The target is a pentatricopeptide repeat-containing protein from Pentapetalae.

Target sequence: MDENEVEPNVNTFKILISIYCGMGHWNNTYKYFTEMIEEKCLRPSESVYDMVLKQLRKAGQLRKHEELVEKMVDRGFASRSV

Starting nanobody, numbered sequentially along the chain: EVQLVESGGGLVQPGGSLRLSCAASGRTSSISIMAWFRQAPGQEREFVAGIVLSIRLPLYADSVRGRFTNSRDNSKNTLYLQMNSLRAEDTAVYYCAAVSSYDYFGVGKPEGYAYWGQGTLVTVSS

The two are predicted to dock like this:
Amino acid sequence: MDENEVEPNVNTFKILISIYCGMGHWNNTYKYFTEMIEEKCLRPSESVYDMVLKQLRKAGQLRKHEELVEKMVDRGFASRSV
Amino acid sequence: EVQLVESGGGLVQPGGSLRLSCAASGRTSSISIMAWFRQAPGQEREFVAGIVLSIRLPLYADSVRGRFTNSRDNSKNTLYLQMNSLRAEDTAVYYCAAVSSYDYFGVGKPEGYAYWGQGTLVTVSS
């Protein structure tokens, strides 16, 4: 299998997002999450979504947190909580 | 069941270069991530660089990005760390680490790694 160009799938984004989120690289976390949902139109799993939101909130990254919630709701991938 | 052996450490002047090697042996086919950590006296182990083998993704700490490059010899299960433009603050014992799990959240944390080498000392001093 040659990897010259392989279209990213859900698993590829899960790996990227998990890595950068765990390393505290919030710009890359946001970048790959938004690429996944907006450019590739792929739905993140609930576990990936919950992990990212939890870590952003814990780290005080509240603007990125709210922007990702808005994007997920706008795409119909999540509901707004109360 | 996985053994890691580092080599290539030594004394070098600021601005100099070194290449570290980490040879993996044993049940290496299940390794999913290999990484370099370093530890200066009185400090905790710090992530330096790594590679996620399944997607061939290289990772670097911000402090070394642009100066260090990791690469892999797939025929020998050897991870290399080319260290350029070395600075005094790069002085540390460098450890190779590996894990066979898929917990990617822990890539940058020492606790995420099951196998460790003995370390190789890098001293950057004028």
């Amino acid at each position: 299998m040659d990897e010259n160009e392989v279209e990213p799938n859900v698993n590829t984004f899960k790996i990227l997002i998990s890595i950068y989120c765990g390393m505290g690289h919030w710009n890359n976390t946001y970048k790959y999450f938004t690429e996944m949902i907006e450019e590739k139109c792929l739905r993140p799993s609930e576990s990936v979504y919950d992990m990212v939101l939890k870590q952003l909130r814990k780290a005080g990254q509240l603007r990125k947190h709210e922007e990702l919630v808005e994007k997920m709701v706008d795409r119909g991938f999540a509901s707004r909580s109360v | 069941e996985v053994q890691l052996v580092e080599s290539g450490g030594g004394l070098v002047q600021p601005g100099g270069s070194l290449r570290l090697s980490c040879a993996a042996s044993g049940r290496t086919s299940s390794i999913s991530i290999m990484a370099w950590f370093r530890q200066a006296p009185g400090q905790e182990r710090e992530f330096v660089a790594g590679i996620v083998l399944s997607i061939r993704l290289p990772l670097y700490a911000d402090s070394v990005r642009g100066r260090f490059t990791n690469s892999r010899d797939n025929s020998k299960n050897t991870l290399y760390l080319q260290m350029n433009s070395l600075r005094a603050e790069d002085t540390a014992v460098y450890y190779c680490a590996a894990v066979s799990s898929y917990d990617y959240f822990g890539v940058g944390k020492p606790e995420g790694y099951a196998y460790w080498g003995q370390g190789t000392l890098v001293t950057v001093s004028s």

All structures and binding effects here are predicted by computation, not measured in a laboratory.

Q: What does Phe105 to Ser, in the nanobody's CDR3, do to predicted affinity?

A: Lowers it. Phe105 rests against the target's Gly22, Met51 and Gln55, whereas the serine variant has no reliable pose. A small polar side chain probably cannot cover that surface as a ring does. The starting design remains the incumbent.

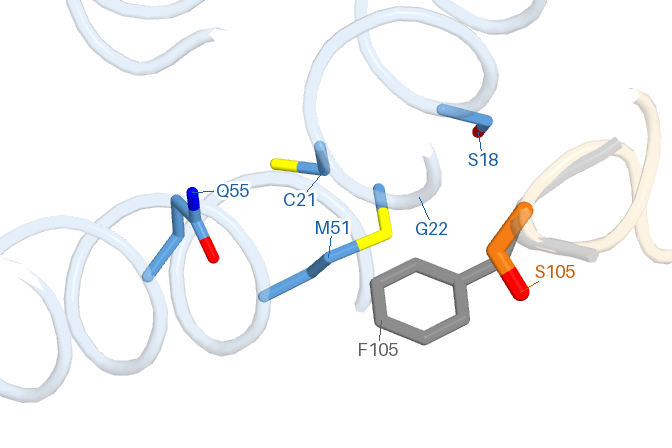
Phe105 to Ser, with the old side chain gray, the new one orange, and target residues including Gly22, Met51 and Gln55 blue. Here and below, any dashes link polar atoms that lie close in one sampled model; only those that persist from model to model count as bonds in the text.

Q: Do Val99 to Thr, Asp103 to Asn and Gly108 to Leu, all in CDR3, compromise binding?

A: No, they strengthen predicted binding, and all three are carried forward. Gly108 only grazes the target's Met23, while leucine settles against it. That hydrophobic contact is a plausible cause, but Thr99 and Asn103 may contribute despite making no lasting target contact.

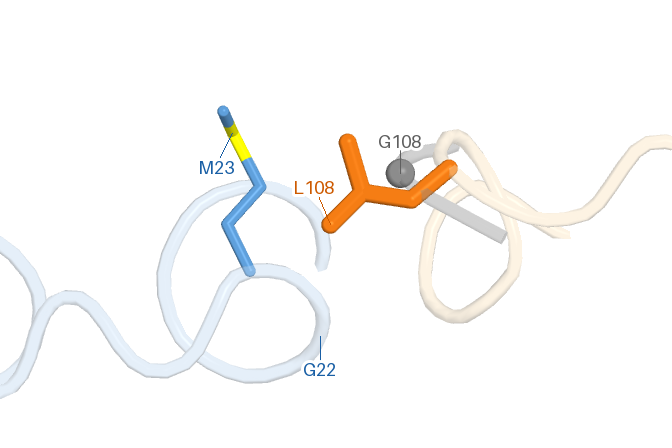
Gly108 to Leu beside target Gly22 and Met23.

Q: Would Val52 to Glu and Ser54 to Ile in CDR2, with Phe105 to Tyr, help or hurt?

A: Hurt, by prediction. Glu52 and Ile54 both lie against the target's Ile15, but Glu52 brings a charge beside that residue and Ile19, which is probably costly. Tyr105 keeps the target's Cys21 and Gly22 while losing Met51 and Gln55, and the binder's Val107 leaves Ile19.

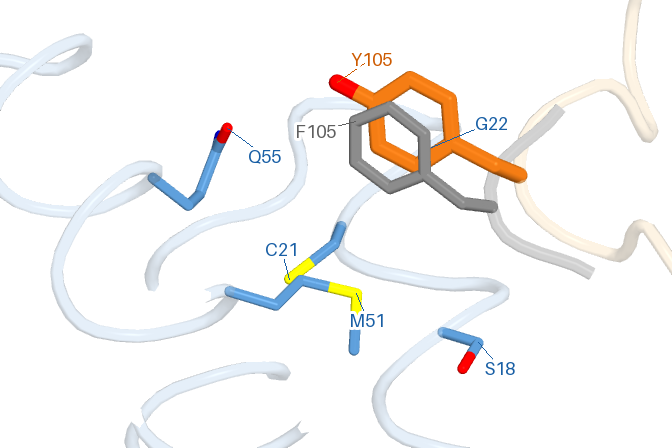
Phe105 to Tyr near target Cys21, Gly22, Met51 and Gln55.

Q: What does Ile55 to Met, in CDR2, do to affinity?

A: Lowers it in the model. Methionine retains the target's Ile15 and Leu16 but not Thr12. The binder's Val52 and Val107 also lose target Ile19, and Leu57 loses Leu16, suggesting that the flexible, unbranched side chain seats the surrounding interface less well.

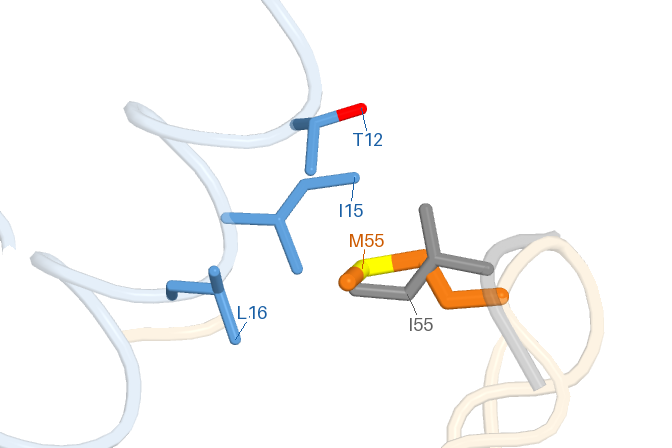
Ile55 to Met beside target Thr12, Ile15 and Leu16.

Q: Is binding compromised by Ile55 to Tyr, Tyr104 to Lys and Phe105 to Tyr?

A: Yes, predicted binding falls sharply, and no dependable pose emerges. In the incumbent, CDR3's Tyr104 covers the target's Ile15 and Ile19. Lysine would bring a charge to that hydrophobic patch and Tyr55 would add bulk nearby, though their effects cannot be separated.

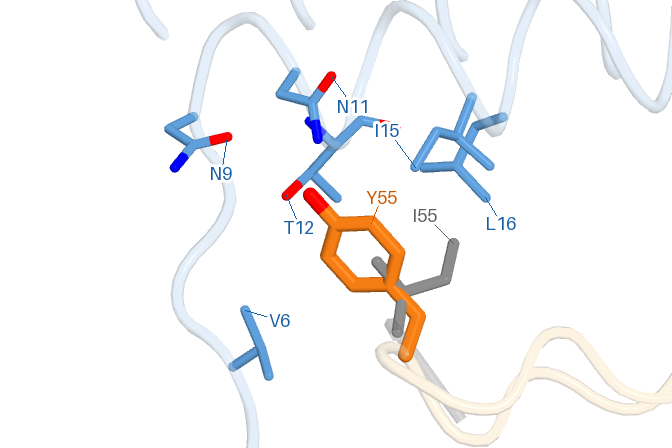
Ile55 to Tyr, overlaid on the earlier pose, near target Thr12, Ile15 and Leu16.

Q: Would Ile55 to Val, Leu57 to Phe and Leu59 to Glu, all in CDR2, help or hurt?

A: Hurt badly, the model predicts, leaving the pose uncertain. Ile55 and Leu57 normally touch the target's Leu16, and Leu59 touches Ile19. Reshaping the first pair while charging the third residue probably spoils this nonpolar fit.

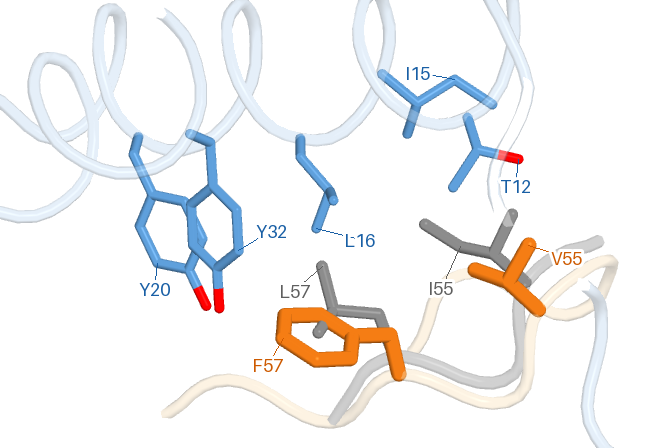
Ile55 to Val and Leu57 to Phe, overlaid on the earlier pose, near target Ile15, Leu16 and Tyr20.

Q: What do Val52 to Thr, Ile55 to His and Leu57 to Ala do to affinity?

A: They lower predicted affinity greatly, with no trustworthy pose. The original side chains together cover the target's Thr12, Ile15, Leu16 and Ile19. Their replacements are more polar or smaller, and likely bury this helical face poorly.

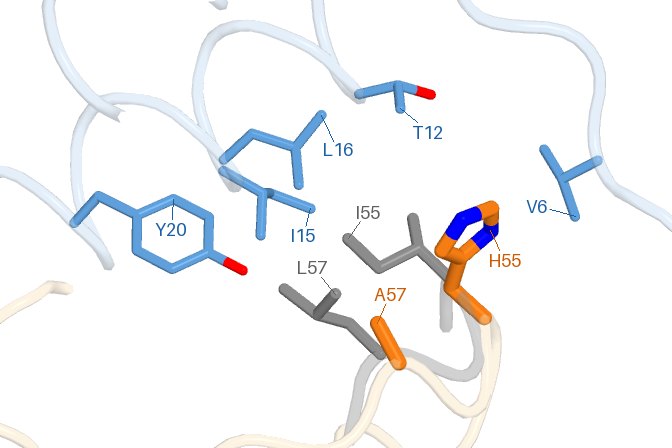
Ile55 to His and Leu57 to Ala, overlaid on the earlier pose, near target Thr12, Ile15 and Leu16.

Q: Do Ile55 to Leu, Tyr104 to Leu and Phe105 to Tyr compromise binding?

A: Yes, severely in the prediction, and the binder cannot be placed with confidence. Leu104 remains hydrophobic but removes the ring over the target's Ile15 and Ile19. Shape may therefore matter as well as hydrophobicity, although no substitution is tested alone here.

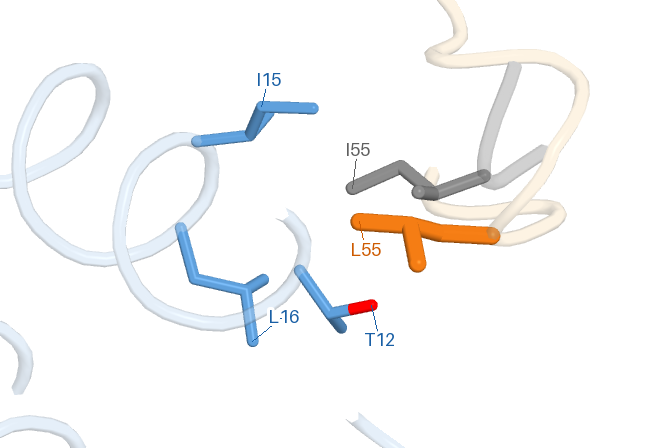
Ile55 to Leu near target Thr12, Ile15 and Leu16.

Q: Would Arg56 to Ser in CDR2, with Phe105 to Tyr and Val107 to Leu in CDR3, help or hurt?

A: Hurt, by a large computed margin. Tyr105 keeps the phenylalanine's contacts and adds a hydrogen bond to the target's Gln55. However, Leu107 holds target Ile19 without Met23, Ile55 loses Leu16, and Ser56 gives up a faint touch on Met1. A new hydrogen bond does not guarantee a better interface.

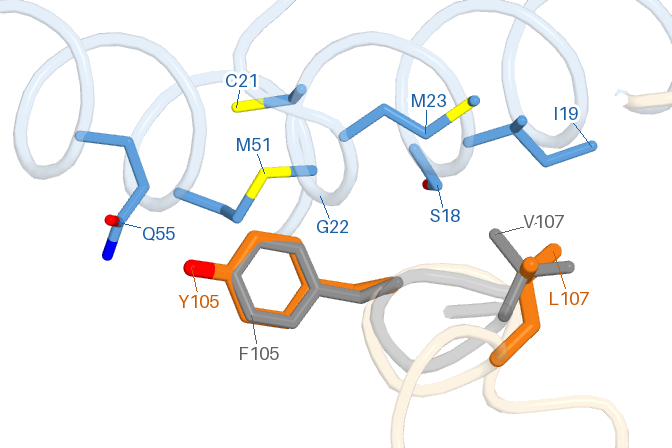
Phe105 to Tyr and Val107 to Leu near target Ile19, Met23 and Gln55.

Q: What does Gly112 to Ala, in CDR3, do to affinity?

A: Raises predicted affinity, making this variant the incumbent. Neither residue stays in touch with the target, so contacts do not explain the gain. Alanine restricts the backbone more than glycine and might steady the loop.

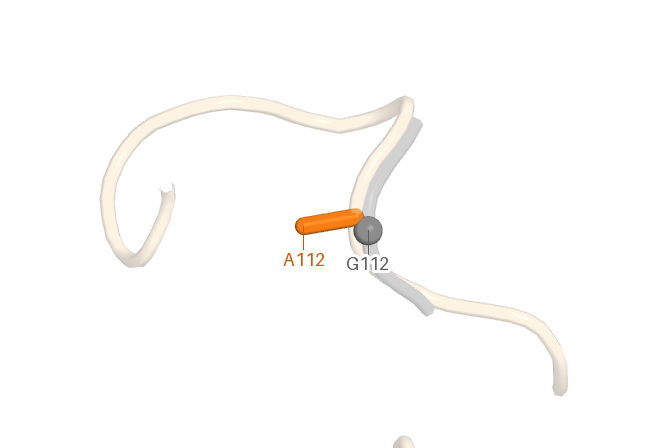
Gly112 to Ala, with no target residue close enough to draw.

Q: Is binding compromised by Leu53 to Pro, Arg56 to Leu and Leu59 to Ile, all in CDR2?

A: No, predicted binding is about the same, and the incumbent stays. Positions 53 and 56 make no persistent target contact before or after. Ile59, similar to leucine in size and chemistry, preserves contact with the target's Ile19 and Met23, although the binder's Val107 loses Met23.

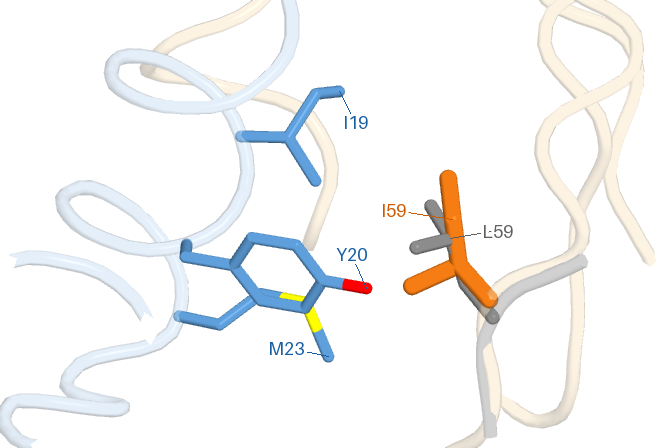
Leu59 to Ile beside target Ile19, Tyr20 and Met23.

Q: Would Leu59 to Phe, Phe105 to Tyr and Leu108 to Phe help or hurt?

A: Hurt, according to the model. Phe108 adds the target's Gly22 to its Met23 contact, but Phe59 and Val107 lose Met23, and Tyr105 loses Met51 and Gln55. The binder's Val52 trades target Ile19 for Ile15, and Ile55 trades Leu16 for Thr12. The added bulk seems to shift the fit.

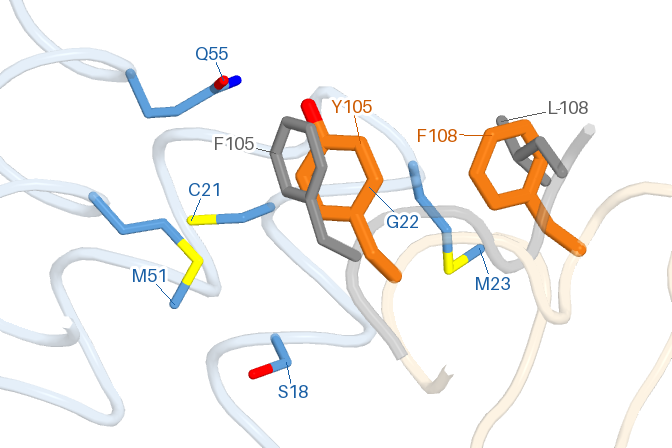
Phe105 to Tyr and Leu108 to Phe near target Gly22, Met23, Met51 and Gln55.

Q: What do Arg56 to Tyr, Tyr104 to Met and Phe105 to Ser do to affinity?

A: They cut predicted affinity steeply, leaving no credible pose. Both aromatic rings that span the target from Ile15 to Gln55 are gone. Ser105 is already unfavorable alone, so the loss says little about the other substitutions.

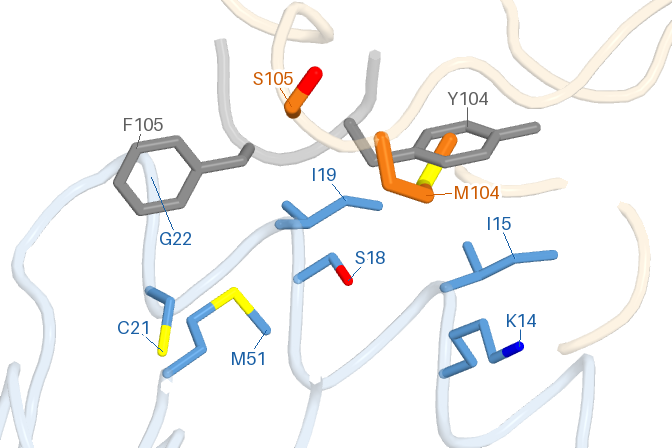
Tyr104 to Met and Phe105 to Ser near target Ile15, Ile19, Gly22 and Met51.

Q: Do Ser54 to Asp, Leu57 to Phe and Tyr104 to Phe compromise binding?

A: Yes, heavily in the model. Phe57 still meets the target's Leu16 and Tyr20, and Phe104 still meets Ile15 and Ile19. Yet Asp54 loses a light touch on target Ile15, Val52 loses Ile19, and Val107 loses both Ile19 and Met23. Substitutions can keep their own contacts while their neighbors let go.

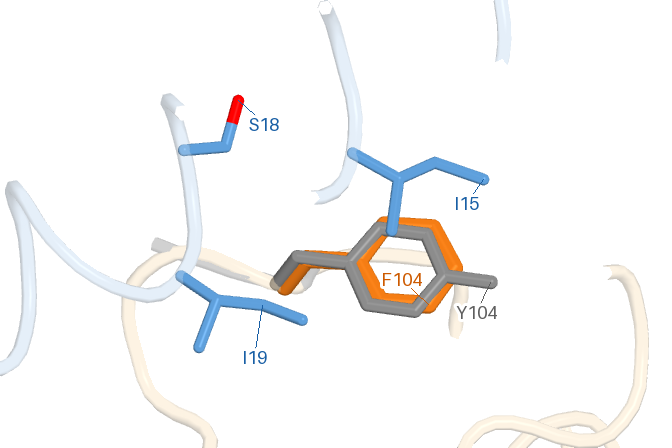
Tyr104 to Phe beside target Ile15, Ser18 and Ile19.

Q: Would Ile55 to Leu, with Ser101 to Gly and Tyr102 to Asp in CDR3, help or hurt?

A: Help, by prediction, and all three join the incumbent. Leu55 meets the target's Ile15 and Leu16 just as isoleucine does, while positions 101 and 102 still have no stable contact. The contacts leave the gain unexplained, but leucine at 55 is evidently tolerated when Tyr104 and Phe105 are intact.

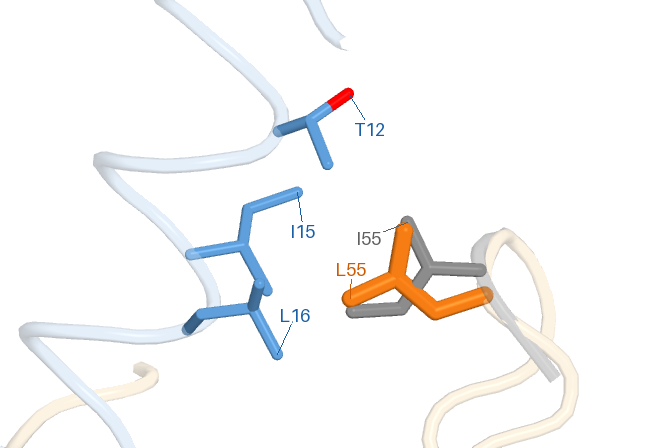
Ile55 to Leu beside target Thr12, Ile15 and Leu16.

Q: What do Val52 to Ile, Leu59 to Met and Leu108 to Ile do to affinity?

A: They lower computed affinity drastically. Ile52 keeps the target's Ile19 and Ile108 keeps Met23, but Met59 and Val107 both lose Met23. All the substitutions are conservative, which suggests that this region is sensitive to exact shape.

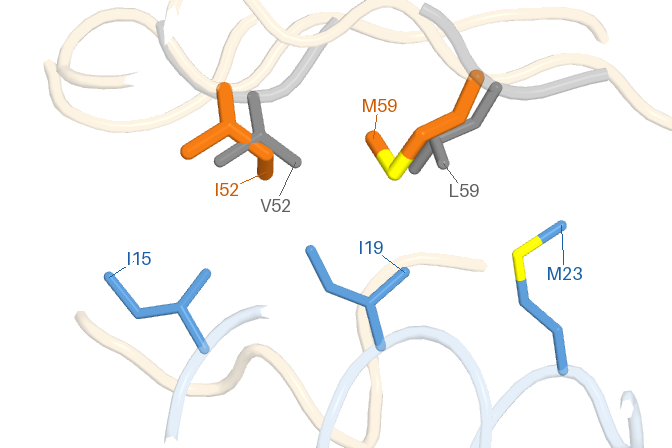
Leu59 to Met and Val52 to Ile near target Ile15, Ile19 and Met23.

Q: Is binding compromised by Leu55 to Phe, Leu108 to Gly and, also in CDR3, Lys109 to Gln?

A: Yes, predicted binding weakens. Phe55 gains the target's Thr12, framework Phe47 gains Met23, and Leu59 gains Tyr20. Against that, Gly108 leaves target Met23, Val52 leaves Ile19, and framework Asp62 loses its hydrogen bond to His25. Position 109 has no regular contact either way. The result is consistent with Leu108 being useful, without isolating it.

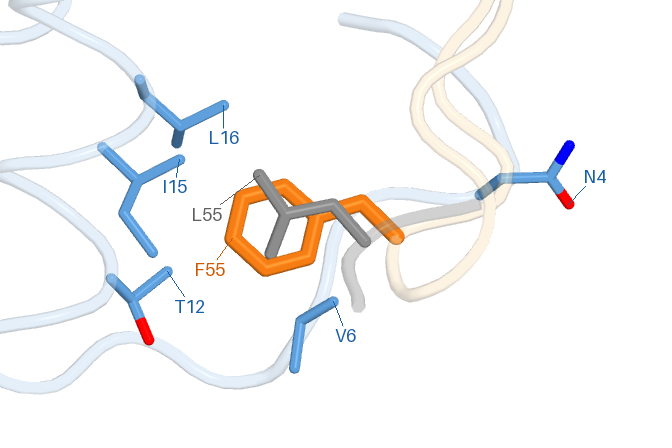
Leu55 to Phe near target Thr12, Ile15 and Leu16.

Q: Would Leu59 to Val, Tyr104 to Gln and Phe105 to Val help or hurt?

A: Hurt greatly in the prediction, with no convincing pose. Valine shortens the side chain that reaches the target's Ile19 and Met23, and both CDR3 rings disappear, probably leaving too little hydrophobic surface to hold the helix.

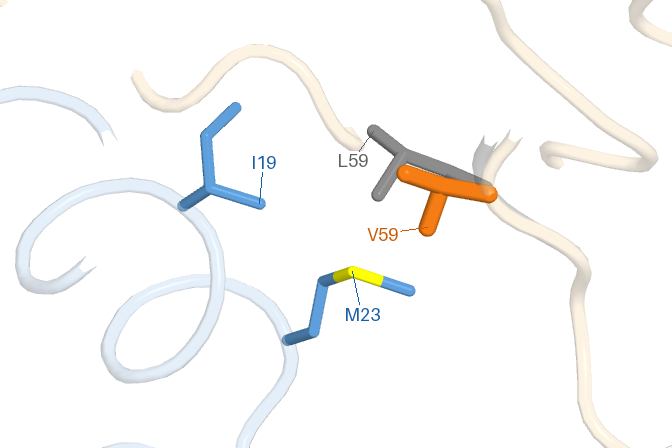
Leu59 to Val, overlaid on the earlier pose, near target Ile19 and Met23.

The best design carries Ile55 to Leu, Val99 to Thr, Ser101 to Gly, Tyr102 to Asp, Asp103 to Asn, Gly108 to Leu and Gly112 to Ala. It is predicted to bind far better than the start, with a confidently modelled interface.

Final sequence: EVQLVESGGGLVQPGGSLRLSCAASGRTSSISIMAWFRQAPGQEREFVAGIVLSLRLPLYADSVRGRFTNSRDNSKNTLYLQMNSLRAEDTAVYYCAATSGDNYFGVLKPEAYAYWGQGTLVTVSS

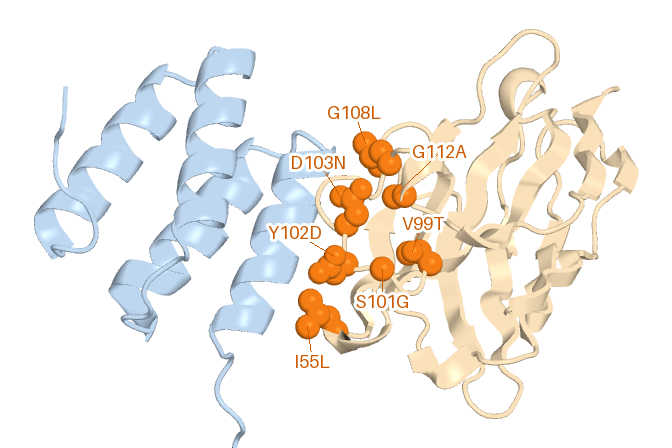
The whole final complex, with the target pale blue, the binder pale orange and side chains that differ from the start as orange spheres.

The predictions favor a closely fitted hydrophobic cover for the target helix bearing Ile15, Leu16, Ile19 and Met23. In CDR2, that means valine at 52 against Ile19, and leucine or isoleucine both at 55, against Ile15 and Leu16, and at 59, against Ile19 and Met23. In CDR3, they favor Tyr104 over Ile15 and Ile19, Phe105 against Cys21, Gly22, Met51 and Gln55, and the branched aliphatic Val107 and Leu108 around Met23. Framework Asp62 adds a hydrogen bond to the target's His25, and alanine is preferred to glycine at binder position 112, away from the interface.

The predictions disfavor methionine at 55 and serine at 105. They also argue against charges on the hydrophobic face, extra bulk at its contact positions, and any tested replacement of Tyr104 or Phe105, though that evidence comes mostly from combined substitutions.